The starting design is an 89-residue minibinder that lays its second and third helices against a mostly helical patch of an IDEAL domain-containing protein from Bacillus. All structures and effects on binding described here are computed predictions, not laboratory measurements.

Target sequence: MLPHTCRVGDLVEVIEYAHECHGCIGKIVKKSDIQITVDFNGKLIDCLPSSLILKARVGSTKYKALAETIEASQTRNLTREDFNDLINYALDIRDFEWAYELKQRRDS

Starting design: GSSMSLEEAEAELERLIREGEVSEEAIEEVASLMYEAIAREASPELRIEQGINLAEILKYGESYREIAENMVELAKEGIVKLAAEKASQ

This is the structural model for those sequences.
Amino acid sequence: MLPHTCRVGDLVEVIEYAHECHGCIGKIVKKSDIQITVDFNGKLIDCLPSSLILKARVGSTKYKALAETIEASQTRNLTREDFNDLINYALDIRDFEWAYELKQRRDS
Amino acid sequence: GSSMSLEEAEAELERLIREGEVSEEAIEEVASLMYEAIAREASPELRIEQGINLAEILKYGESYREIAENMVELAKEGIVKLAAEKASQ
């Protein structure tokens, strides 16, 4: 099950066998109470959280390894403002290590 | 929930250092309360600045005493910067 702390920008994989994108990795672009919109190489698809697992948080070491598989989607890179929003969220949940990783990525 | 001002966080850290009660649990608790205190009143820029400085102290401290000492200095800085922001409003 997808953690409730997932955020826009995180990479997720579809694990629901009946889903047309089963086994695909995409990036969260919108989140609501009941649905997660995921970008699969430029194709936006609404998914139930139960159909997804978290593969990598934005700013994590794992993110780089996975980003190459979705780089062809050519979605916008995170802006400084996007990083600041994620840093604020990480600090709000007291994940100081993640917040620091995000700052390092923002400033690189 | 509990709330603590930056001034109270500074005083609690100084007490922990003075009485030799610095522990991982105490540091984690005060770090959470310090961030909460700054987040209540600080501008977005100051919030991130102070939060990241706290994260750096927690990551690179060689001992819990050193971490606590650096957290005292960060609290002092936060008190001054927050007062300056309020004065400019």

The binder's Ala31, Tyr35, Leu54, Ala55 and Leu58 gather around the target's Phe96. Along helix 3, Ile48 and Ile52 meet the target's Ile87, while Ala55, Glu56, Lys59 and Tyr60 surround its Tyr100. From helix 2, Ser32 reaches Arg94 in a target loop. Each candidate carries one binder mutation and is compared with the parent sequence, the best design so far.

What does Ile38→Met do in helix 2? The candidate is expected to be a weaker binder. Ile38 has no steady contact with the target, and the methionine version cannot be placed reliably, so contacts do not explain the loss.

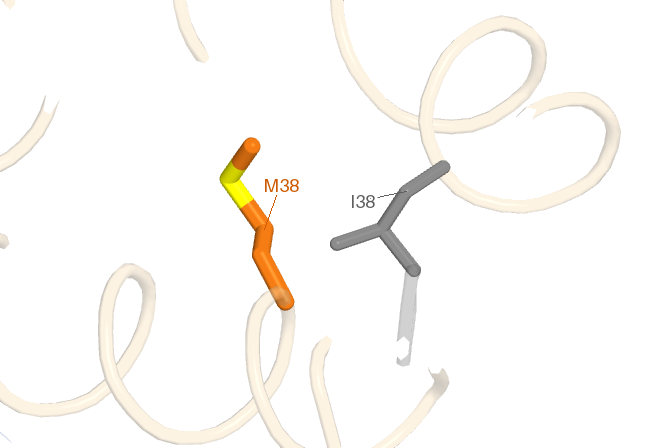
Ile38→Met is overlaid on the parent's pose, with the old side chain gray and the new one orange; target residues, blue in close-ups, are too distant to appear here. In every panel, a dashed line is a polar contact in that particular model; only those that persist from model to model count as bonds in the text.

How does Leu58→Ser fare in helix 3? It is expected to give a weaker binder. Leucine rests against the target's Phe96, whereas the serine candidate has no dependable placement. A small polar group is probably a poor cover for an aromatic ring.

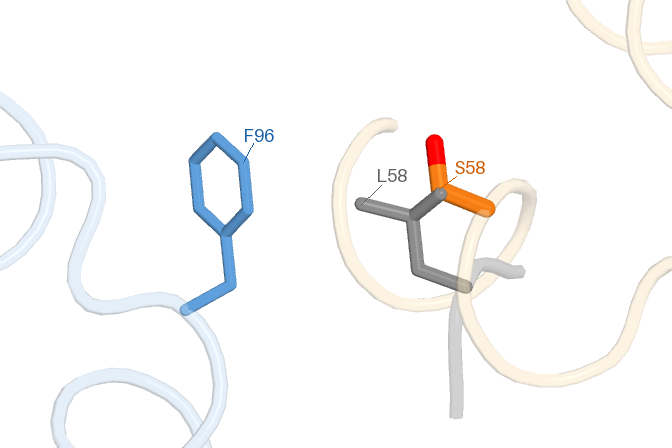
Leu58→Ser is shown beside the target's Phe96.

What happens when Ile48→Glu puts a charge earlier in that helix? A much weaker binder is expected. Isoleucine touches the target's Asn84, Ile87 and Asn88; with glutamate, the docking is uncertain. Burying a carboxylate against nonpolar Ile87 would likely be costly.

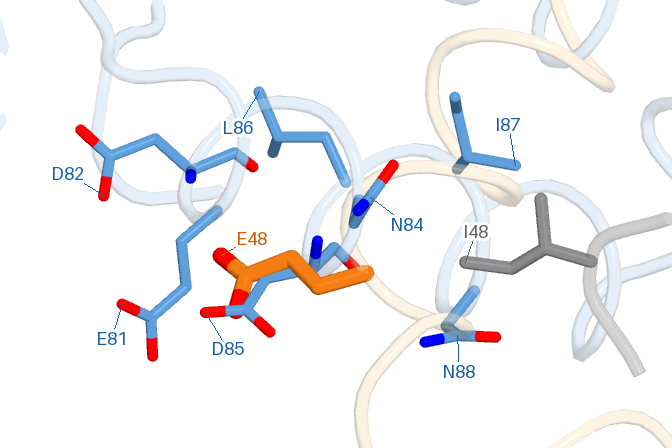
Ile48→Glu is overlaid on the parent's pose near target residues including Asn84, Ile87 and Asn88.

Does an aromatic ring, through Leu58→Tyr, suit the interface? This candidate is expected to be a weaker binder. No trustworthy arrangement emerges to replace leucine's contact with the target's Phe96. Rings can stack, but tyrosine may be too bulky or too polar for this space.

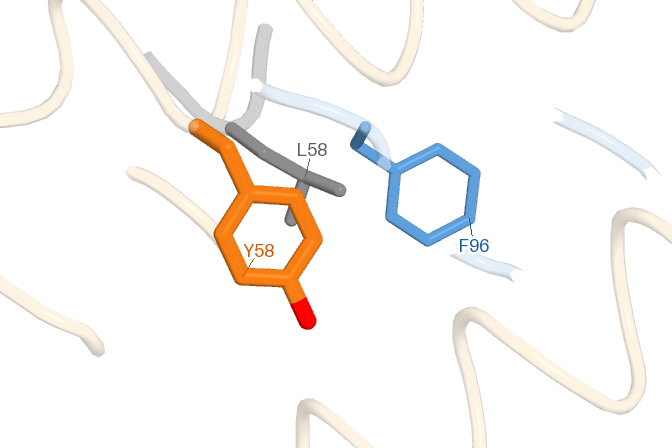
Leu58→Tyr appears with the target's Phe96.

What follows from Lys59→Gly in helix 3? The result is expected to be a much weaker binder. Lysine lies against the target's Tyr100, and without it the complex is poorly defined. Glycine offers no side chain to pack and may also loosen the helix.

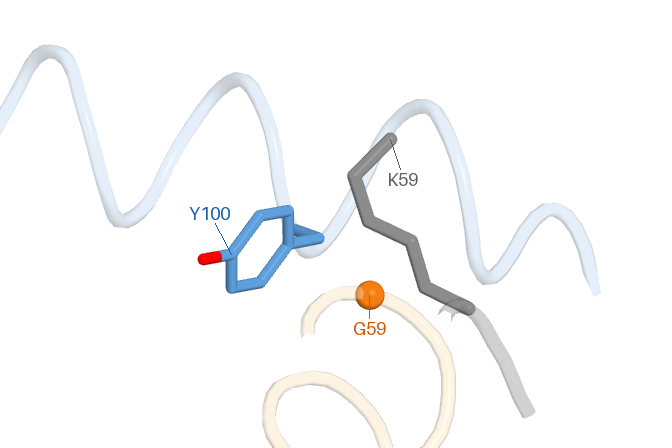
Lys59→Gly is drawn next to the target's Tyr100.

Over in helix 2, what is the effect of Ser32→Gln? A weaker binder is expected. Serine nestles against the target's Arg94 and hydrogen-bonds to it, partly through backbone atoms. The glutamine candidate's position is unclear, though the result suggests that polarity alone is not enough.

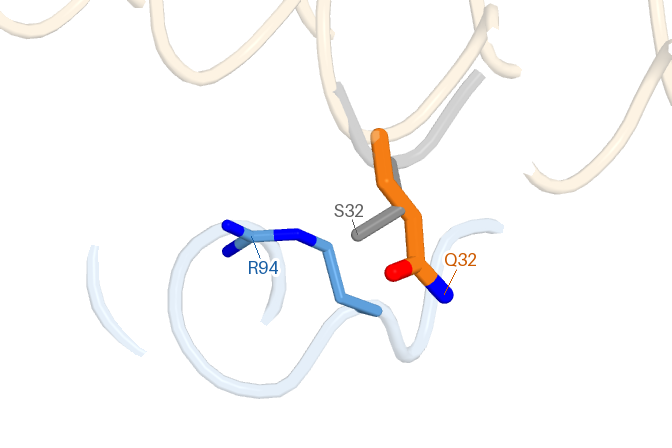
Ser32→Gln is shown with the target's Arg94.

And Ser32→Trp at the same site? It too is expected to be a weaker binder. Tryptophan can lie flat against arginine, but no reliable pose supports that here. Its bulk may disrupt serine's hydrogen-bonded fit with the target's Arg94.

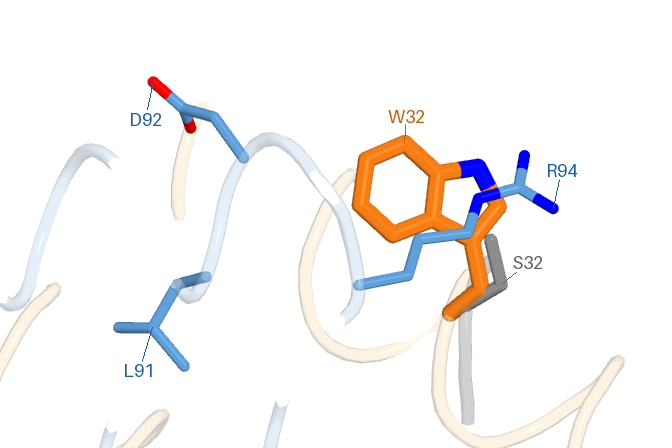
Ser32→Trp appears near the target's Leu91, Asp92 and Arg94.

How does Ile48→Thr, which keeps a branched side chain, compare? It is expected to make a much weaker binder. Isoleucine's seat on the target's Asn84, Ile87 and Asn88 gives way to an uncertain placement. Threonine is shorter and carries a hydroxyl, so it probably supplies too little nonpolar surface.

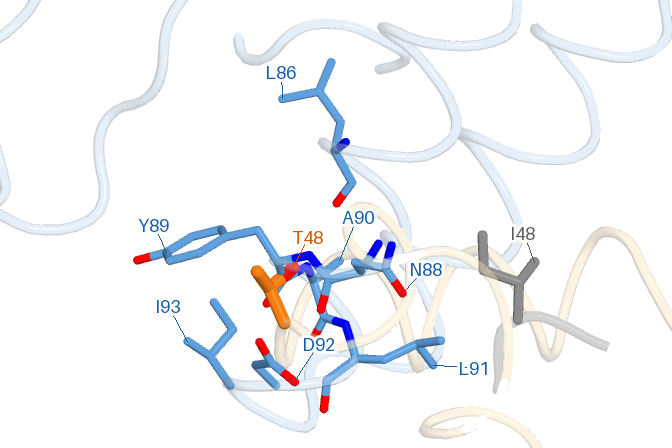
Ile48→Thr is overlaid on the parent's pose near target residues including Asn88, Leu91 and Asp92.

What does Lys59→Val bring? This candidate is expected to be a stronger binder and becomes the parent sequence. Valine keeps lysine's contact with the target's Tyr100 and also touches Glu97. Elsewhere, the binder's Tyr35 gains a hydrogen bond to the target's Asp92, while Ile48, Ile52 and Ala55 lose contact with the target's Asn88, Ala99 and Tyr100, respectively. Taken with glycine, this suggests that position 59 needs a side chain for packing and that a compact nonpolar one fits well.

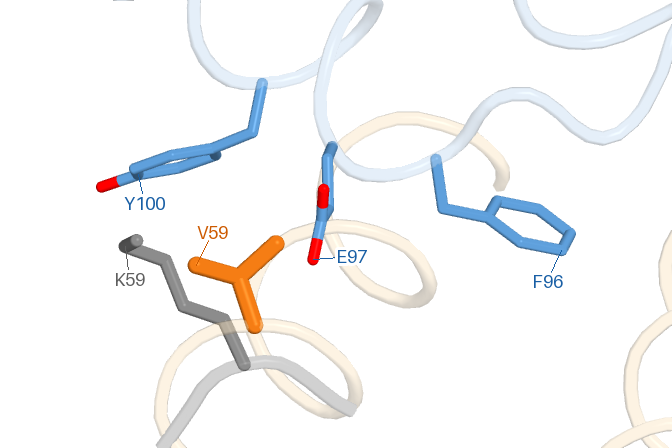
Lys59→Val is drawn with the target's Phe96, Glu97 and Tyr100.

With Val59 in place, how does Ile52→Tyr fare in helix 3? A much weaker binder is expected. Isoleucine sits against the target's Ile87 and Lys103, but the tyrosine candidate cannot be docked with confidence. The larger ring plausibly crowds those neighbors.

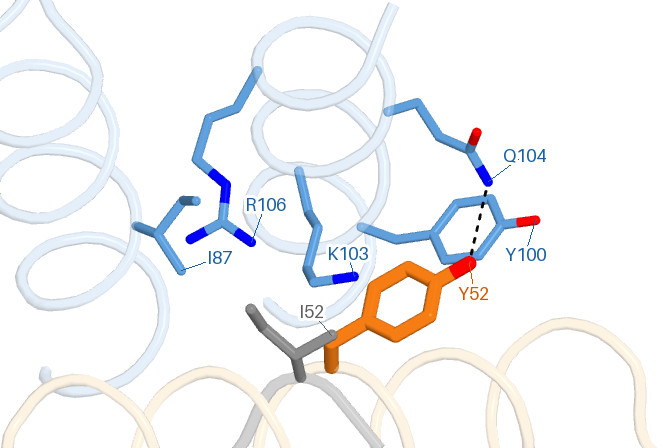
Ile52→Tyr appears among the target's Ile87, Tyr100, Lys103, Gln104 and Arg106.

What does Ser32→Trp do in this parent sequence? Again it is expected to yield a weaker binder. This time the contacts can be read: tryptophan leans on the target's Asp92 and Arg94, but serine's hydrogen bonds to Arg94 are gone. The added packing apparently does not repay that loss.

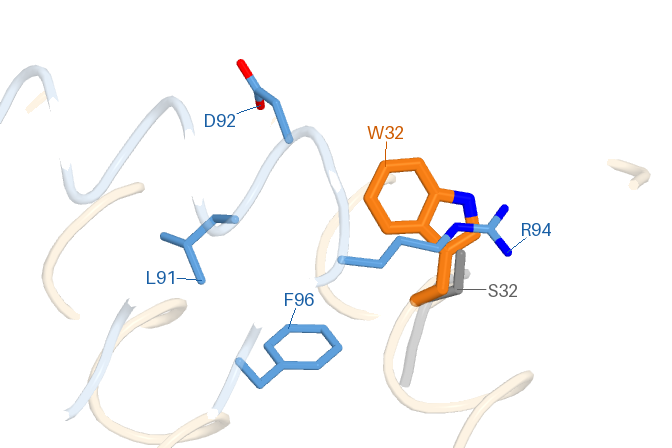
Ser32→Trp is shown with the target's Leu91, Asp92, Arg94 and Phe96.

What comes of Tyr60→Glu, exchanging a ring for an acid in helix 3? The candidate is expected to be a much stronger binder, and Glu60 joins Val59 in the parent sequence. Tyrosine only packs against the target's Tyr100, while glutamate both packs and forms a hydrogen bond. A carboxylate is a good acceptor for a tyrosine hydroxyl, which likely contributes to the gain.

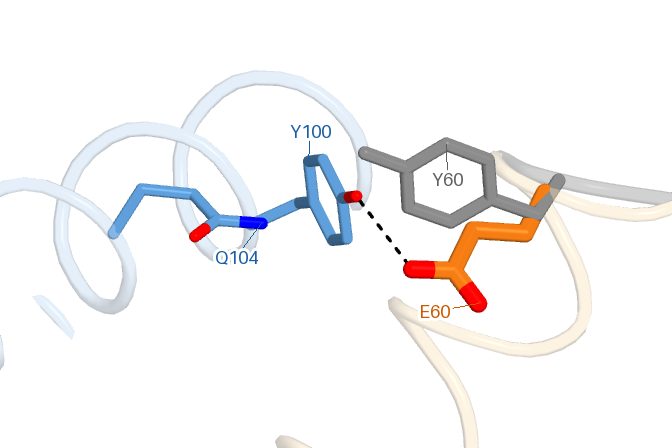
Tyr60→Glu is drawn beside the target's Tyr100 and Gln104.

Does Ser32→Trp behave differently alongside Glu60? It is still expected to be a weaker binder. As before, it trades hydrogen bonding with the target's Arg94 for packing alone on Asp92 and Arg94. The penalty therefore seems local to this site.

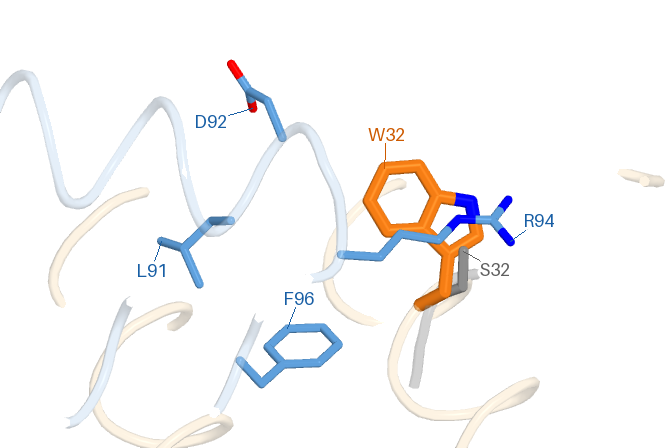
Ser32→Trp appears beside the target's Leu91, Asp92, Arg94 and Phe96.

Does moving a side-chain branch, as in Ile48→Leu, matter? A stronger binder is expected, and Leu48 is carried forward. Both isomers touch the target's Asn84 and Ile87, so the contacts alone do not explain the gain. Leucine may fit the surface more comfortably, and it generally favors helices more than isoleucine does.

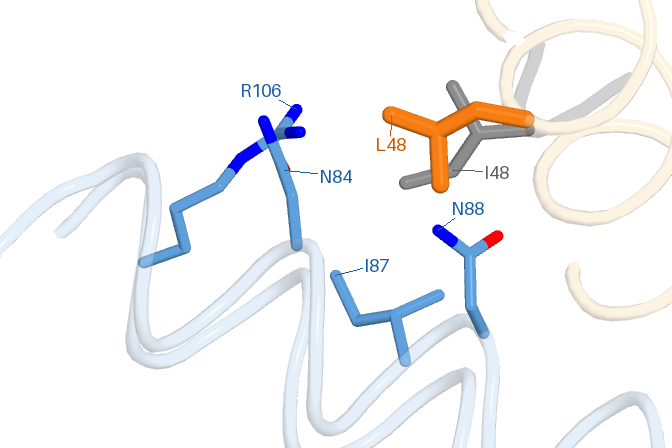
Ile48→Leu is shown with the target's Asn84, Ile87, Asn88 and Arg106.

How does the updated parent sequence respond to Ser32→Tyr? The mutation is expected to produce a weaker binder. Tyrosine retains the packing and backbone hydrogen bond with the target's Arg94 but loses serine's other hydrogen bond. Every replacement tried here is larger, suggesting that serine's short reach suits this loop.

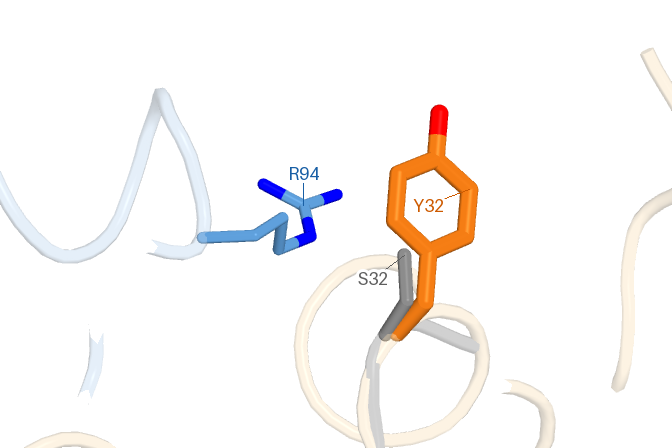
Ser32→Tyr is drawn against the target's Arg94.

What about Leu48→Ser? This candidate is expected to be a much weaker binder. Leucine's packing on the target's Asn84 and Ile87 is replaced by a hydrogen bond to Asn88. The binder also shifts, and its Glu56 loses a salt bridge to the target's Lys103. As with glutamate and threonine, a polar group seems unable to stand in for hydrophobic bulk.

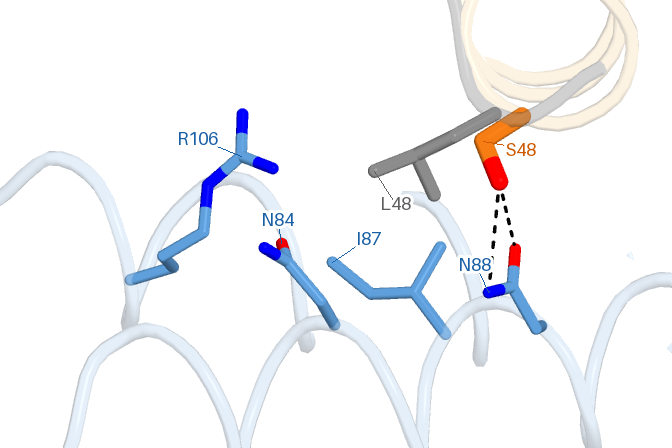
Leu48→Ser appears with the target's Asn84, Ile87, Asn88 and Arg106.

What does the isomer swap Leu58→Ile do? It is expected to be about as strong a binder as the parent sequence, which keeps Leu58. Both residues rest on the target's Phe96. Given the serine and tyrosine results, size and aliphatic character appear to matter more here than branching.

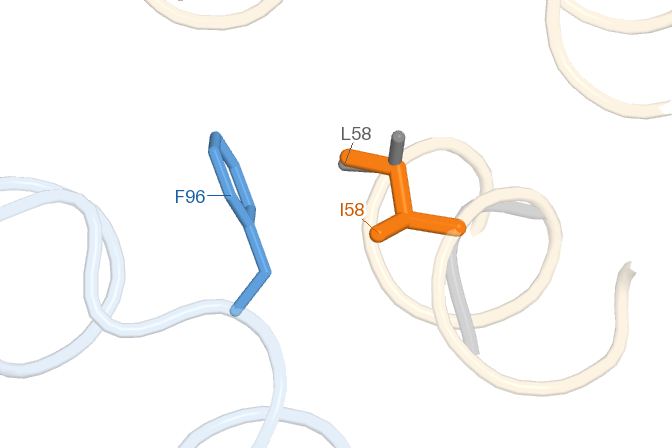
Leu58→Ile is shown next to the target's Phe96.

The best design in the series carries Ile48→Leu/Lys59→Val/Tyr60→Glu. It has a confidently predicted interface and is expected to be a much stronger binder than the starting design.

Final design: GSSMSLEEAEAELERLIREGEVSEEAIEEVASLMYEAIAREASPELRLEQGINLAEILVEGESYREIAENMVELAKEGIVKLAAEKASQ

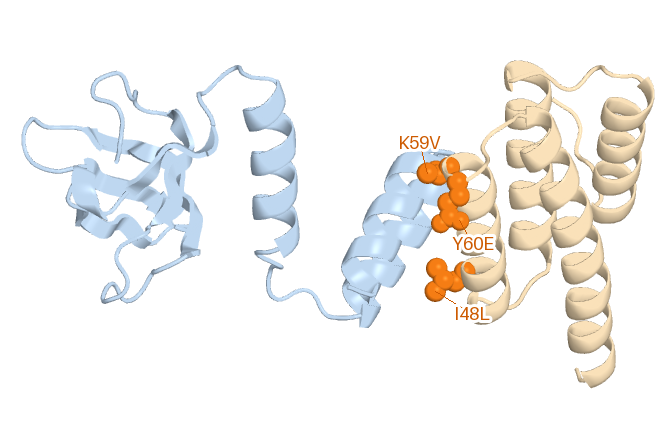
The whole final complex has the target in pale blue and the binder in pale orange, with Leu48, Val59 and Glu60 as orange spheres.

For this target, the predictions favor aliphatic packing supported by well-placed polar contacts. The target's Phe96 is covered by the binder's Ala31, Leu54, Ala55 and a leucine or isoleucine at 58. The target's Ile87 is best met by Leu48 and Ile52. At the target's Tyr100, the preferred binder pair is a compact Val59 and a hydrogen-bonding Glu60, and its Arg94 is best served by small Ser32. In the final model, the binder's Tyr35 hydrogen-bonds to the target's Asp92, while Arg47 and Glu56 form salt bridges to the target's Asp92 and Lys103, though no mutation tests these directly.

The predictions argue most strongly against polar or charged residues at binder position 48, tyrosine at 52 and glycine at 59. They also disfavor larger side chains at 32, serine or tyrosine at 58, and methionine at 38.